Student: The target is a YwpF-like protein: MKSFRLISLQIVDEENVTDIEIKEGLIINKEDASGNWLIEVFVDEKFIPHFEEACEEQKDIVVQVVITKKENDPAAFKSKVCTIKRINGNASILLRGSLTKIKNDYPAMLLEYLLEQGFTGDDLLREFREKIVSRPKIVLPKKV

The starting antibody Fv, numbered sequentially along each chain, is: VH: EVQLVESGGGLIQPGGSLRLSCAASGLTISDYIMHWVRQAPGKGLEWVSVLFWSGSSFYADSVKGRFTISRNNSKNTLYLQMNSLRAEDTAIYYCARGNHPQQDSWGQGTLVTVSS VL: DIQMTQSPSSVSASVGDRVTITCRASQGDIIFLAWYQQKPGKAPQLLIYAEDKRASGVPPRFSGSGSGTDFTLTITSLQPEDFASYYCQQVILLLHITFGGGTKVEIK

Co-folded model of the target and the binder:
Amino acid sequence: MKSFRLISLQIVDEENVTDIEIKEGLIINKEDASGNWLIEVFVDEKFIPHFEEACEEQKDIVVQVVITKKENDPAAFKSKVCTIKRINGNASILLRGSLTKIKNDYPAMLLEYLLEQGFTGDDLLREFREKIVSRPKIVLPKKV
Amino acid sequence: EVQLVESGGGLIQPGGSLRLSCAASGLTISDYIMHWVRQAPGKGLEWVSVLFWSGSSFYADSVKGRFTISRNNSKNTLYLQMNSLRAEDTAIYYCARGNHPQQDSWGQGTLVTVSS
Amino acid sequence: DIQMTQSPSSVSASVGDRVTITCRASQGDIIFLAWYQQKPGKAPQLLIYAEDKRASGVPPRFSGSGSGTDFTLTITSLQPEDFASYYCQQVILLLHITFGGGTKVEIK
């Protein structure tokens, strides 16, 4: 199980990208057989309506997240909203999801890039693991 | 090797204040979610507070409004400011790095006794 | 809100015995469940995380299982060093972190 600081979250639908201002966020790769990721955000309660219908209907939503540093490329997750809890004018919202393939084949592109830079052996593996999580926009969503 | 060392415990009268410290080595505390957990003598573990990367903090209901978690990044030290202490706050207080999947690390604890 | 009920509160067992400790949540929204071992006079140590994953250095005789509201820690062959108290812990991420009441395992 690996956990990362969540920097930003956007809800993506067919026509819109809705930016959700987060006060704190956490993303966890459970590293389970099902490939589950857990995403929690602490937000102003005004953002609850953006999640409420999806939670009640257990319908999938797509979220784009930036992990670790705000300069990193977004990763996209096909997600269900598991829990919405109100806390003194704010809310904690928990999502469970998996990486989506909406973007290009990022792992293959990242590997080719690192080989071009001359990384091999253990150095290549370390760089690949790091950058699959943190990479700039020219690559696909991050995958563990 | 990761080490967490608590200090600042002692005997205090009800209504008093104490500040606990947790000095970290082998890790940078601002990179982790940090916790305080307490254990009353002969009793179980009770979570007290958490401090996140942004400085966001959360507290158990039993301590809200009386305790404040904080850190000083240049000293790599976590703090728990405890005000308006009560007899039921008597416990060993542990600081802990609670964010798995790597190694969770606990300090040895510092005893706080609140008694007349 | 969410309460963790842990049972039994104590158990006496012999070396080699199978010991089962259960933890029940009052609601079924547990996202992350961990087990801790605490030996007398020592700080707690992480034993099991994410319901069934052993922490680094934990022997294979320890296993976790369960889902929803019911979770189990099993020791398949009790050893003398396993004399300790065991605590379950639920984490609903930022909101709620709760320990079970503990189970004391005593070696006969």

Tutor: All structures and binding outcomes here are computed, not measured.

Student: The first round pairs heavy-chain S54N with light-chain L94I. Ser54 hydrogen-bonds to target Glu24, and Leu94 contacts target Glu40 and Phe42. What happens?

Tutor: The pair ranks far worse. No reliable pose emerges, so contacts cannot explain why.

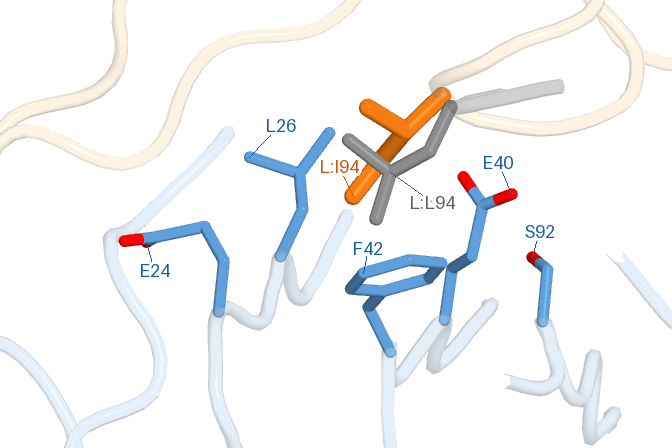
Light-chain L94I near target Glu40 and Phe42, with the old side chain gray, the new one orange and target residues blue. Dashes in these pictures mark polar contacts in a single prediction; the discussion ignores those that don't recur across predictions.

Student: What about heavy-chain P101Y? The proline only grazes target Met1 and Ser3.

Tutor: Computed binding goes down. Tyrosine meets target Leu26 and hydrogen-bonds to Glu40, but light-chain Asp1 loses its salt bridge to target Lys85. These contacts leave the cause unclear.

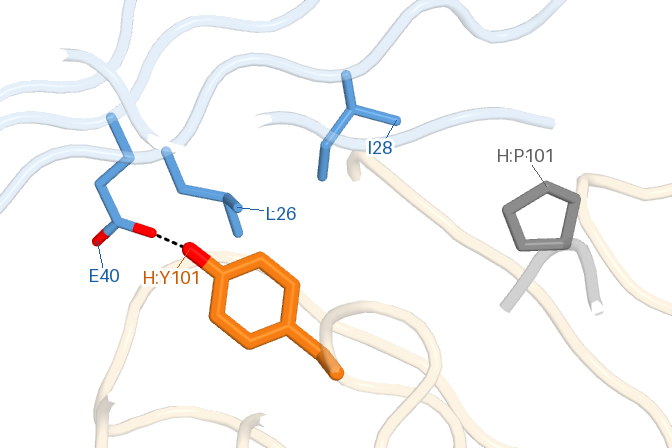
Heavy-chain P101Y with target Leu26, Ile28 and Glu40, the old binder overlaid on the new pose.

Student: And heavy-chain S54K, replacing the serine that bonds to target Glu24?

Tutor: It ranks better and becomes the baseline. Lysine keeps the backbone hydrogen bond to Glu24, and heavy-chain Gly55 and Ser56 add their own. That network probably outweighs the like charge of nearby target Arg5 and the loss of light-chain Asp1's salt bridge.

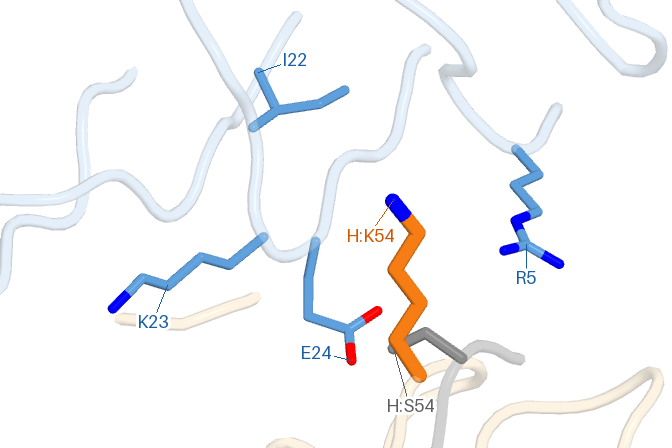
Heavy-chain S54K with target Arg5 and Glu24.

Student: Next come heavy-chain H100N and light-chain L93S, L94F and L95R. His100 contacts target Ser3 and Leu26. Leu93 and Leu94 rest against target Glu40, which Leu95 only brushes.

Tutor: The calculation favors this set, making it the baseline. Phe94 spreads over target Leu26, Ile28 and Leu38, while Arg95 forms a salt bridge with target Glu40 and a hydrogen bond with Ser92. Asn100 bonds to target Met1 and Ser3; Ser93 makes little contact. Covering a hydrophobic patch and pairing a charge plausibly help, though no mutation is isolated.

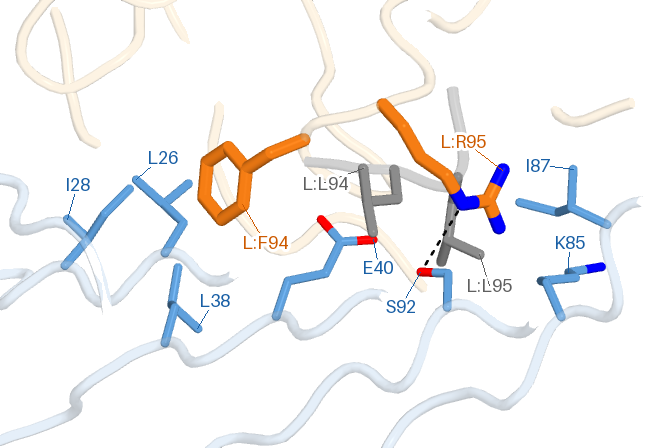
Light-chain L94F and L95R with target Leu26, Ile28, Leu38 and Glu40, the old binder overlaid on the new pose.

Student: Does light-chain I92L matter? The isoleucine scarcely reaches the target's Leu94.

Tutor: The ranking is essentially unchanged, so the baseline stays. Leucine is similarly hydrophobic and just as peripheral.

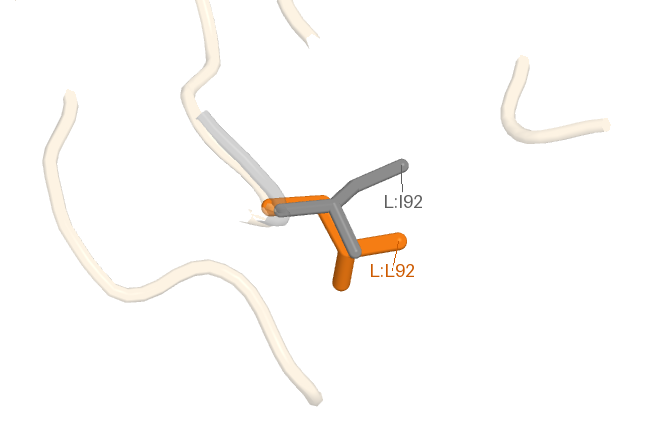
Light-chain I92L, with no target residue close enough to draw.

Student: Consider heavy-chain S56W with light-chain K53W, S93K and F94A. Ser56 bonds to target Glu24 and Lys53 to target Glu31. Ser93 skims target Glu40, and Phe94 covers the hydrophobic patch.

Tutor: That is a large predicted loss. Trp56 still touches target Glu24, but both tryptophans forfeit the hydrogen bonds. Lys93 stays marginal, and Ala94 has no stable contact. Losing polar anchors and hydrophobic cover together is the likely cause.

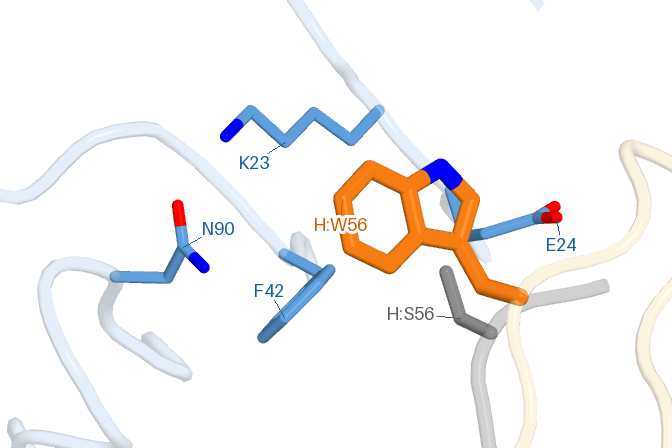
Heavy-chain S56W with target Lys23, Glu24 and Phe42.

Student: How does heavy-chain F52P fare? The ring lies against target Glu24.

Tutor: It underperforms in silico. Proline keeps that contact, but light-chain Phe94 leaves target Ile28 and Leu38 and loses its backbone bond to Glu40. Heavy-chain Phe52 may help position the other chain's ring.

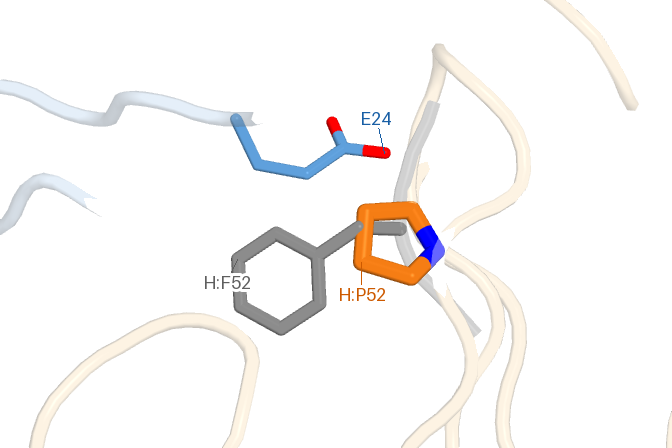
Heavy-chain F52P with target Glu24.

Student: And heavy-chain F58Y, where phenylalanine meets target Phe42?

Tutor: It ranks worse. Tyrosine still meets Phe42, and heavy-chain Trp53 gains target Phe4, so the contacts offer no explanation.

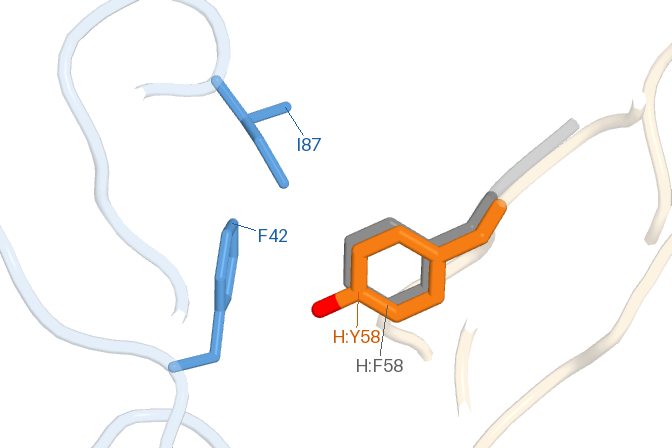
Heavy-chain F58Y with target Phe42 and Ile87.

Student: This round combines heavy-chain S56T and light-chain F32L. Ser56 contacts target Glu24 and Phe42, while Phe32 touches target Met1.

Tutor: Computed binding goes up, and both enter the baseline. Threonine retains the hydroxyl and the bonds to Glu24, and Leu32 nestles against target Ile28, Lys30 and Leu38. Fuller coverage of the hydrophobic patch may explain it, but either mutation could contribute.

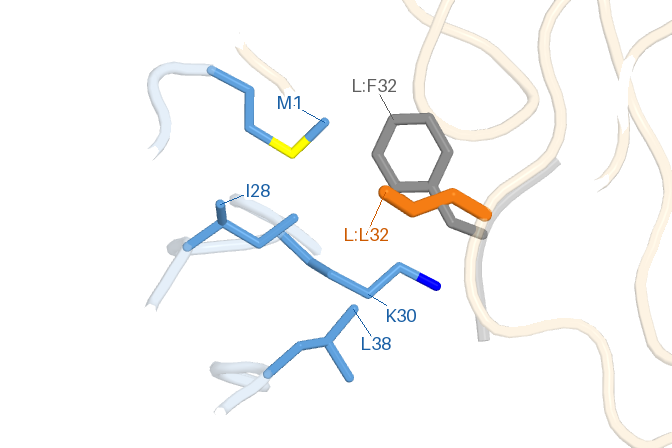
Light-chain F32L with target Met1, Ile28, Lys30 and Leu38.

Student: What of heavy-chain G55E? Glycine's backbone bonds to target Glu24.

Tutor: It ranks about level and is not kept. Glutamate hardly contacts Glu24, suggesting that this one bond is dispensable.

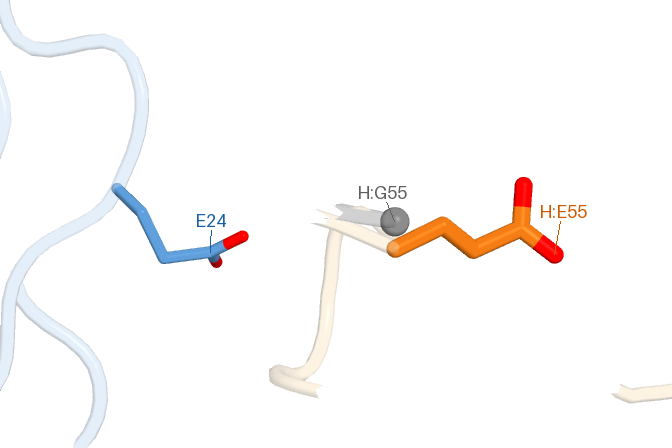
Heavy-chain G55E with target Glu24.

Student: Now take heavy-chain N99V with light-chain I31P, Y49R and E51G. Asn99 hydrogen-bonds to target Ser3, Ile31 to target Lys30 and Tyr49 to target Met1. Glu51 pairs with Lys30's charge.

Tutor: The calculation disfavors them. All those bonds disappear, with proline lacking a backbone NH to donate. Arg49 gains a salt bridge to target Glu31, apparently too little compensation.

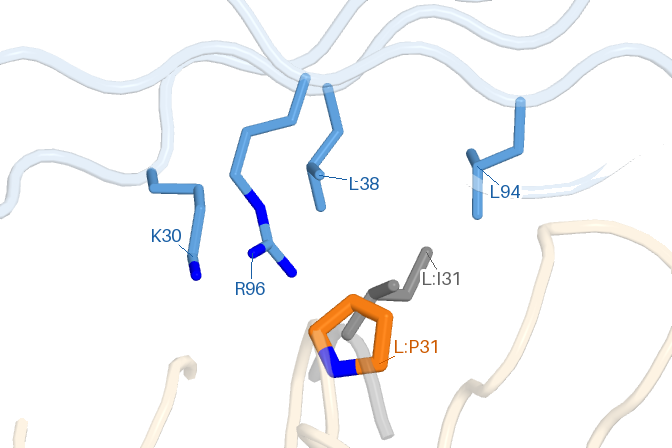
Light-chain I31P with target Lys30, Leu38 and Leu94.

Student: What about heavy-chain F52L with light-chain I92L? Phe52 now touches target Glu24 and Leu26, while Ile92 grazes target Leu94.

Tutor: They give a predicted loss. Leu52 trades target Leu26 for Phe42, and light-chain Phe94 loses target Leu38. Since I92L was neutral earlier, F52L is the likelier cause.

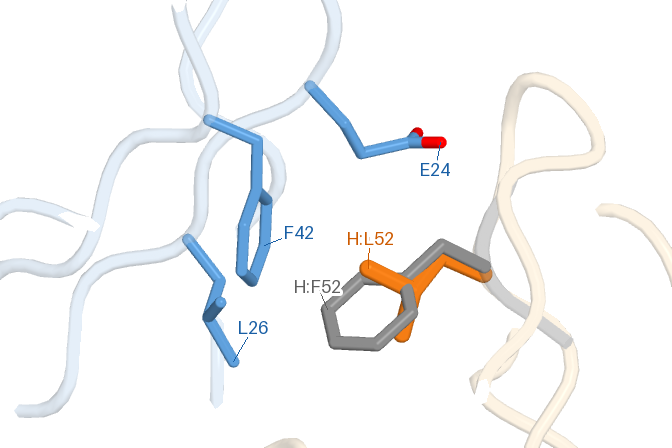
Heavy-chain F52L with target Glu24, Leu26 and Phe42.

Student: Next are heavy-chain F52L, K54S, T56V and N100D. The first three sites contact target Glu24, and Asn100 touches target Met1.

Tutor: This set ranks worse. Ser54 bonds to target Lys23 and Glu24, and Asp100 reaches target Lys2, but Val56 and heavy-chain Gly55 no longer bond to Glu24. Light-chain Phe94 again loses target Leu38. Both disruptions may matter.

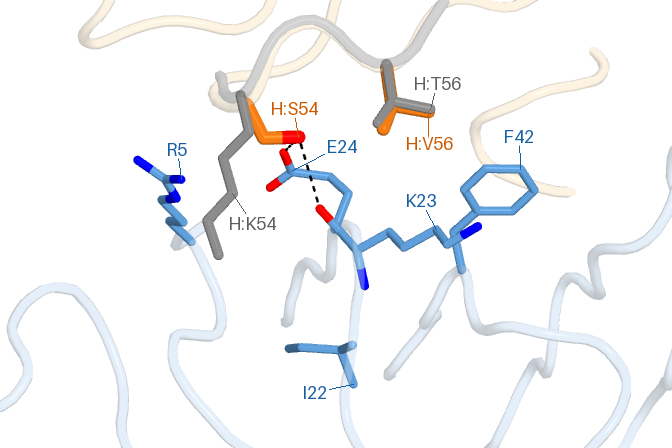
Heavy-chain K54S and T56V with target Lys23, Glu24 and Phe42.

Student: And heavy-chain G55A and N100D with light-chain E51P and S93G? In order, the old residues bond to target Glu24, touch Met1, pair with Lys30 and brush Glu40.

Tutor: Computed binding goes down. Ala55 keeps its bond and Asp100 forms a salt bridge with target Lys2. However, the Lys30 bridge disappears and light-chain Phe94 leaves target Ile28 and Leu38, probably a poor exchange.

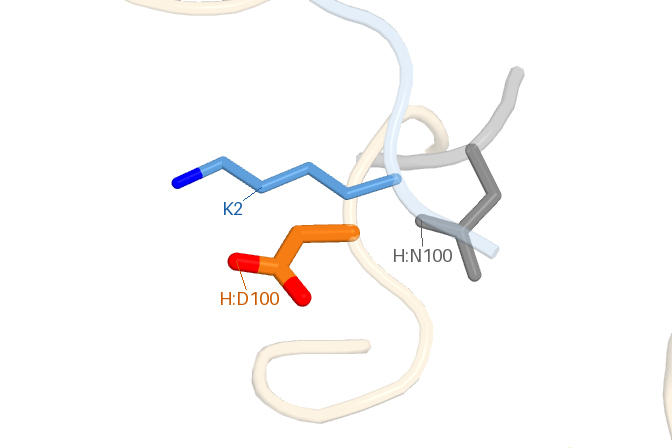
Heavy-chain N100D with target Lys2, the old binder overlaid on the new pose.

Student: How about heavy-chain F58L, N99L and P101V with light-chain I31Q? Phe58 touches target Phe42 and Ile87, Asn99 bonds to target Ser3, and Pro101 has no stable partner. Ile31 contacts target Lys30, Leu38 and Leu94.

Tutor: They underperform badly in silico. Gln31 adds a hydrogen bond to target Arg96, but Leu58 and Val101 make little contact, and Leu99 loses target Ser3. Light-chain Phe94 also slips off target Ile28 and Leu38. These losses likely add up.

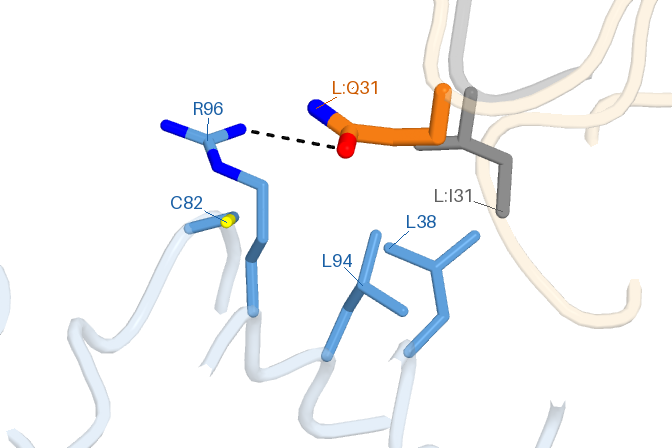
Light-chain I31Q with target Leu38, Leu94 and Arg96.

Student: Which design comes out best overall?

Tutor: The baseline from round nine, which ranks far better than the start and has a confidently predicted interface. It carries heavy-chain S54K, S56T and H100N, and light-chain F32L, L93S, L94F and L95R: VH: EVQLVESGGGLIQPGGSLRLSCAASGLTISDYIMHWVRQAPGKGLEWVSVLFWKGTSFYADSVKGRFTISRNNSKNTLYLQMNSLRAEDTAIYYCARGNNPQQDSWGQGTLVTVSS VL: DIQMTQSPSSVSASVGDRVTITCRASQGDIILLAWYQQKPGKAPQLLIYAEDKRASGVPPRFSGSGSGTDFTLTITSLQPEDFASYYCQQVISFRHITFGGGTKVEIK

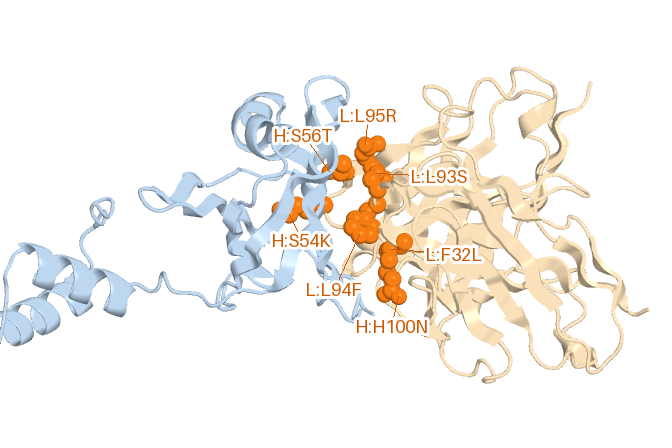
The whole final complex, with the target pale blue, the binder pale orange and side chains that differ from the start as orange spheres.

Student: So what does this target want from a binder?

Tutor: The predictions favor hydrophobic cover over target Leu26, Ile28 and Leu38, supplied by aromatic Phe94 and aliphatic Ile31 and Leu32 on the light chain. Around it, they favor complementary charges: light-chain Arg95 against target Glu40, and light-chain Glu51 against target Lys30.

On the heavy chain, they favor hydrogen bonds to target Glu24 from the Lys54 to Thr56 loop, with a small hydroxyl-bearing residue at 56, and Asn99 bonded to target Ser3. Phenylalanine is preferred at heavy-chain 52 and 58, where it outranks every replacement tried.

They disfavor shrinking those rings, pulling light-chain Phe94 off its patch, or giving up several established bonds for one new polar contact. Many of these preferences come from grouped mutations, so the evidence for individual residues is clearest at heavy-chain 52, 54 and 58.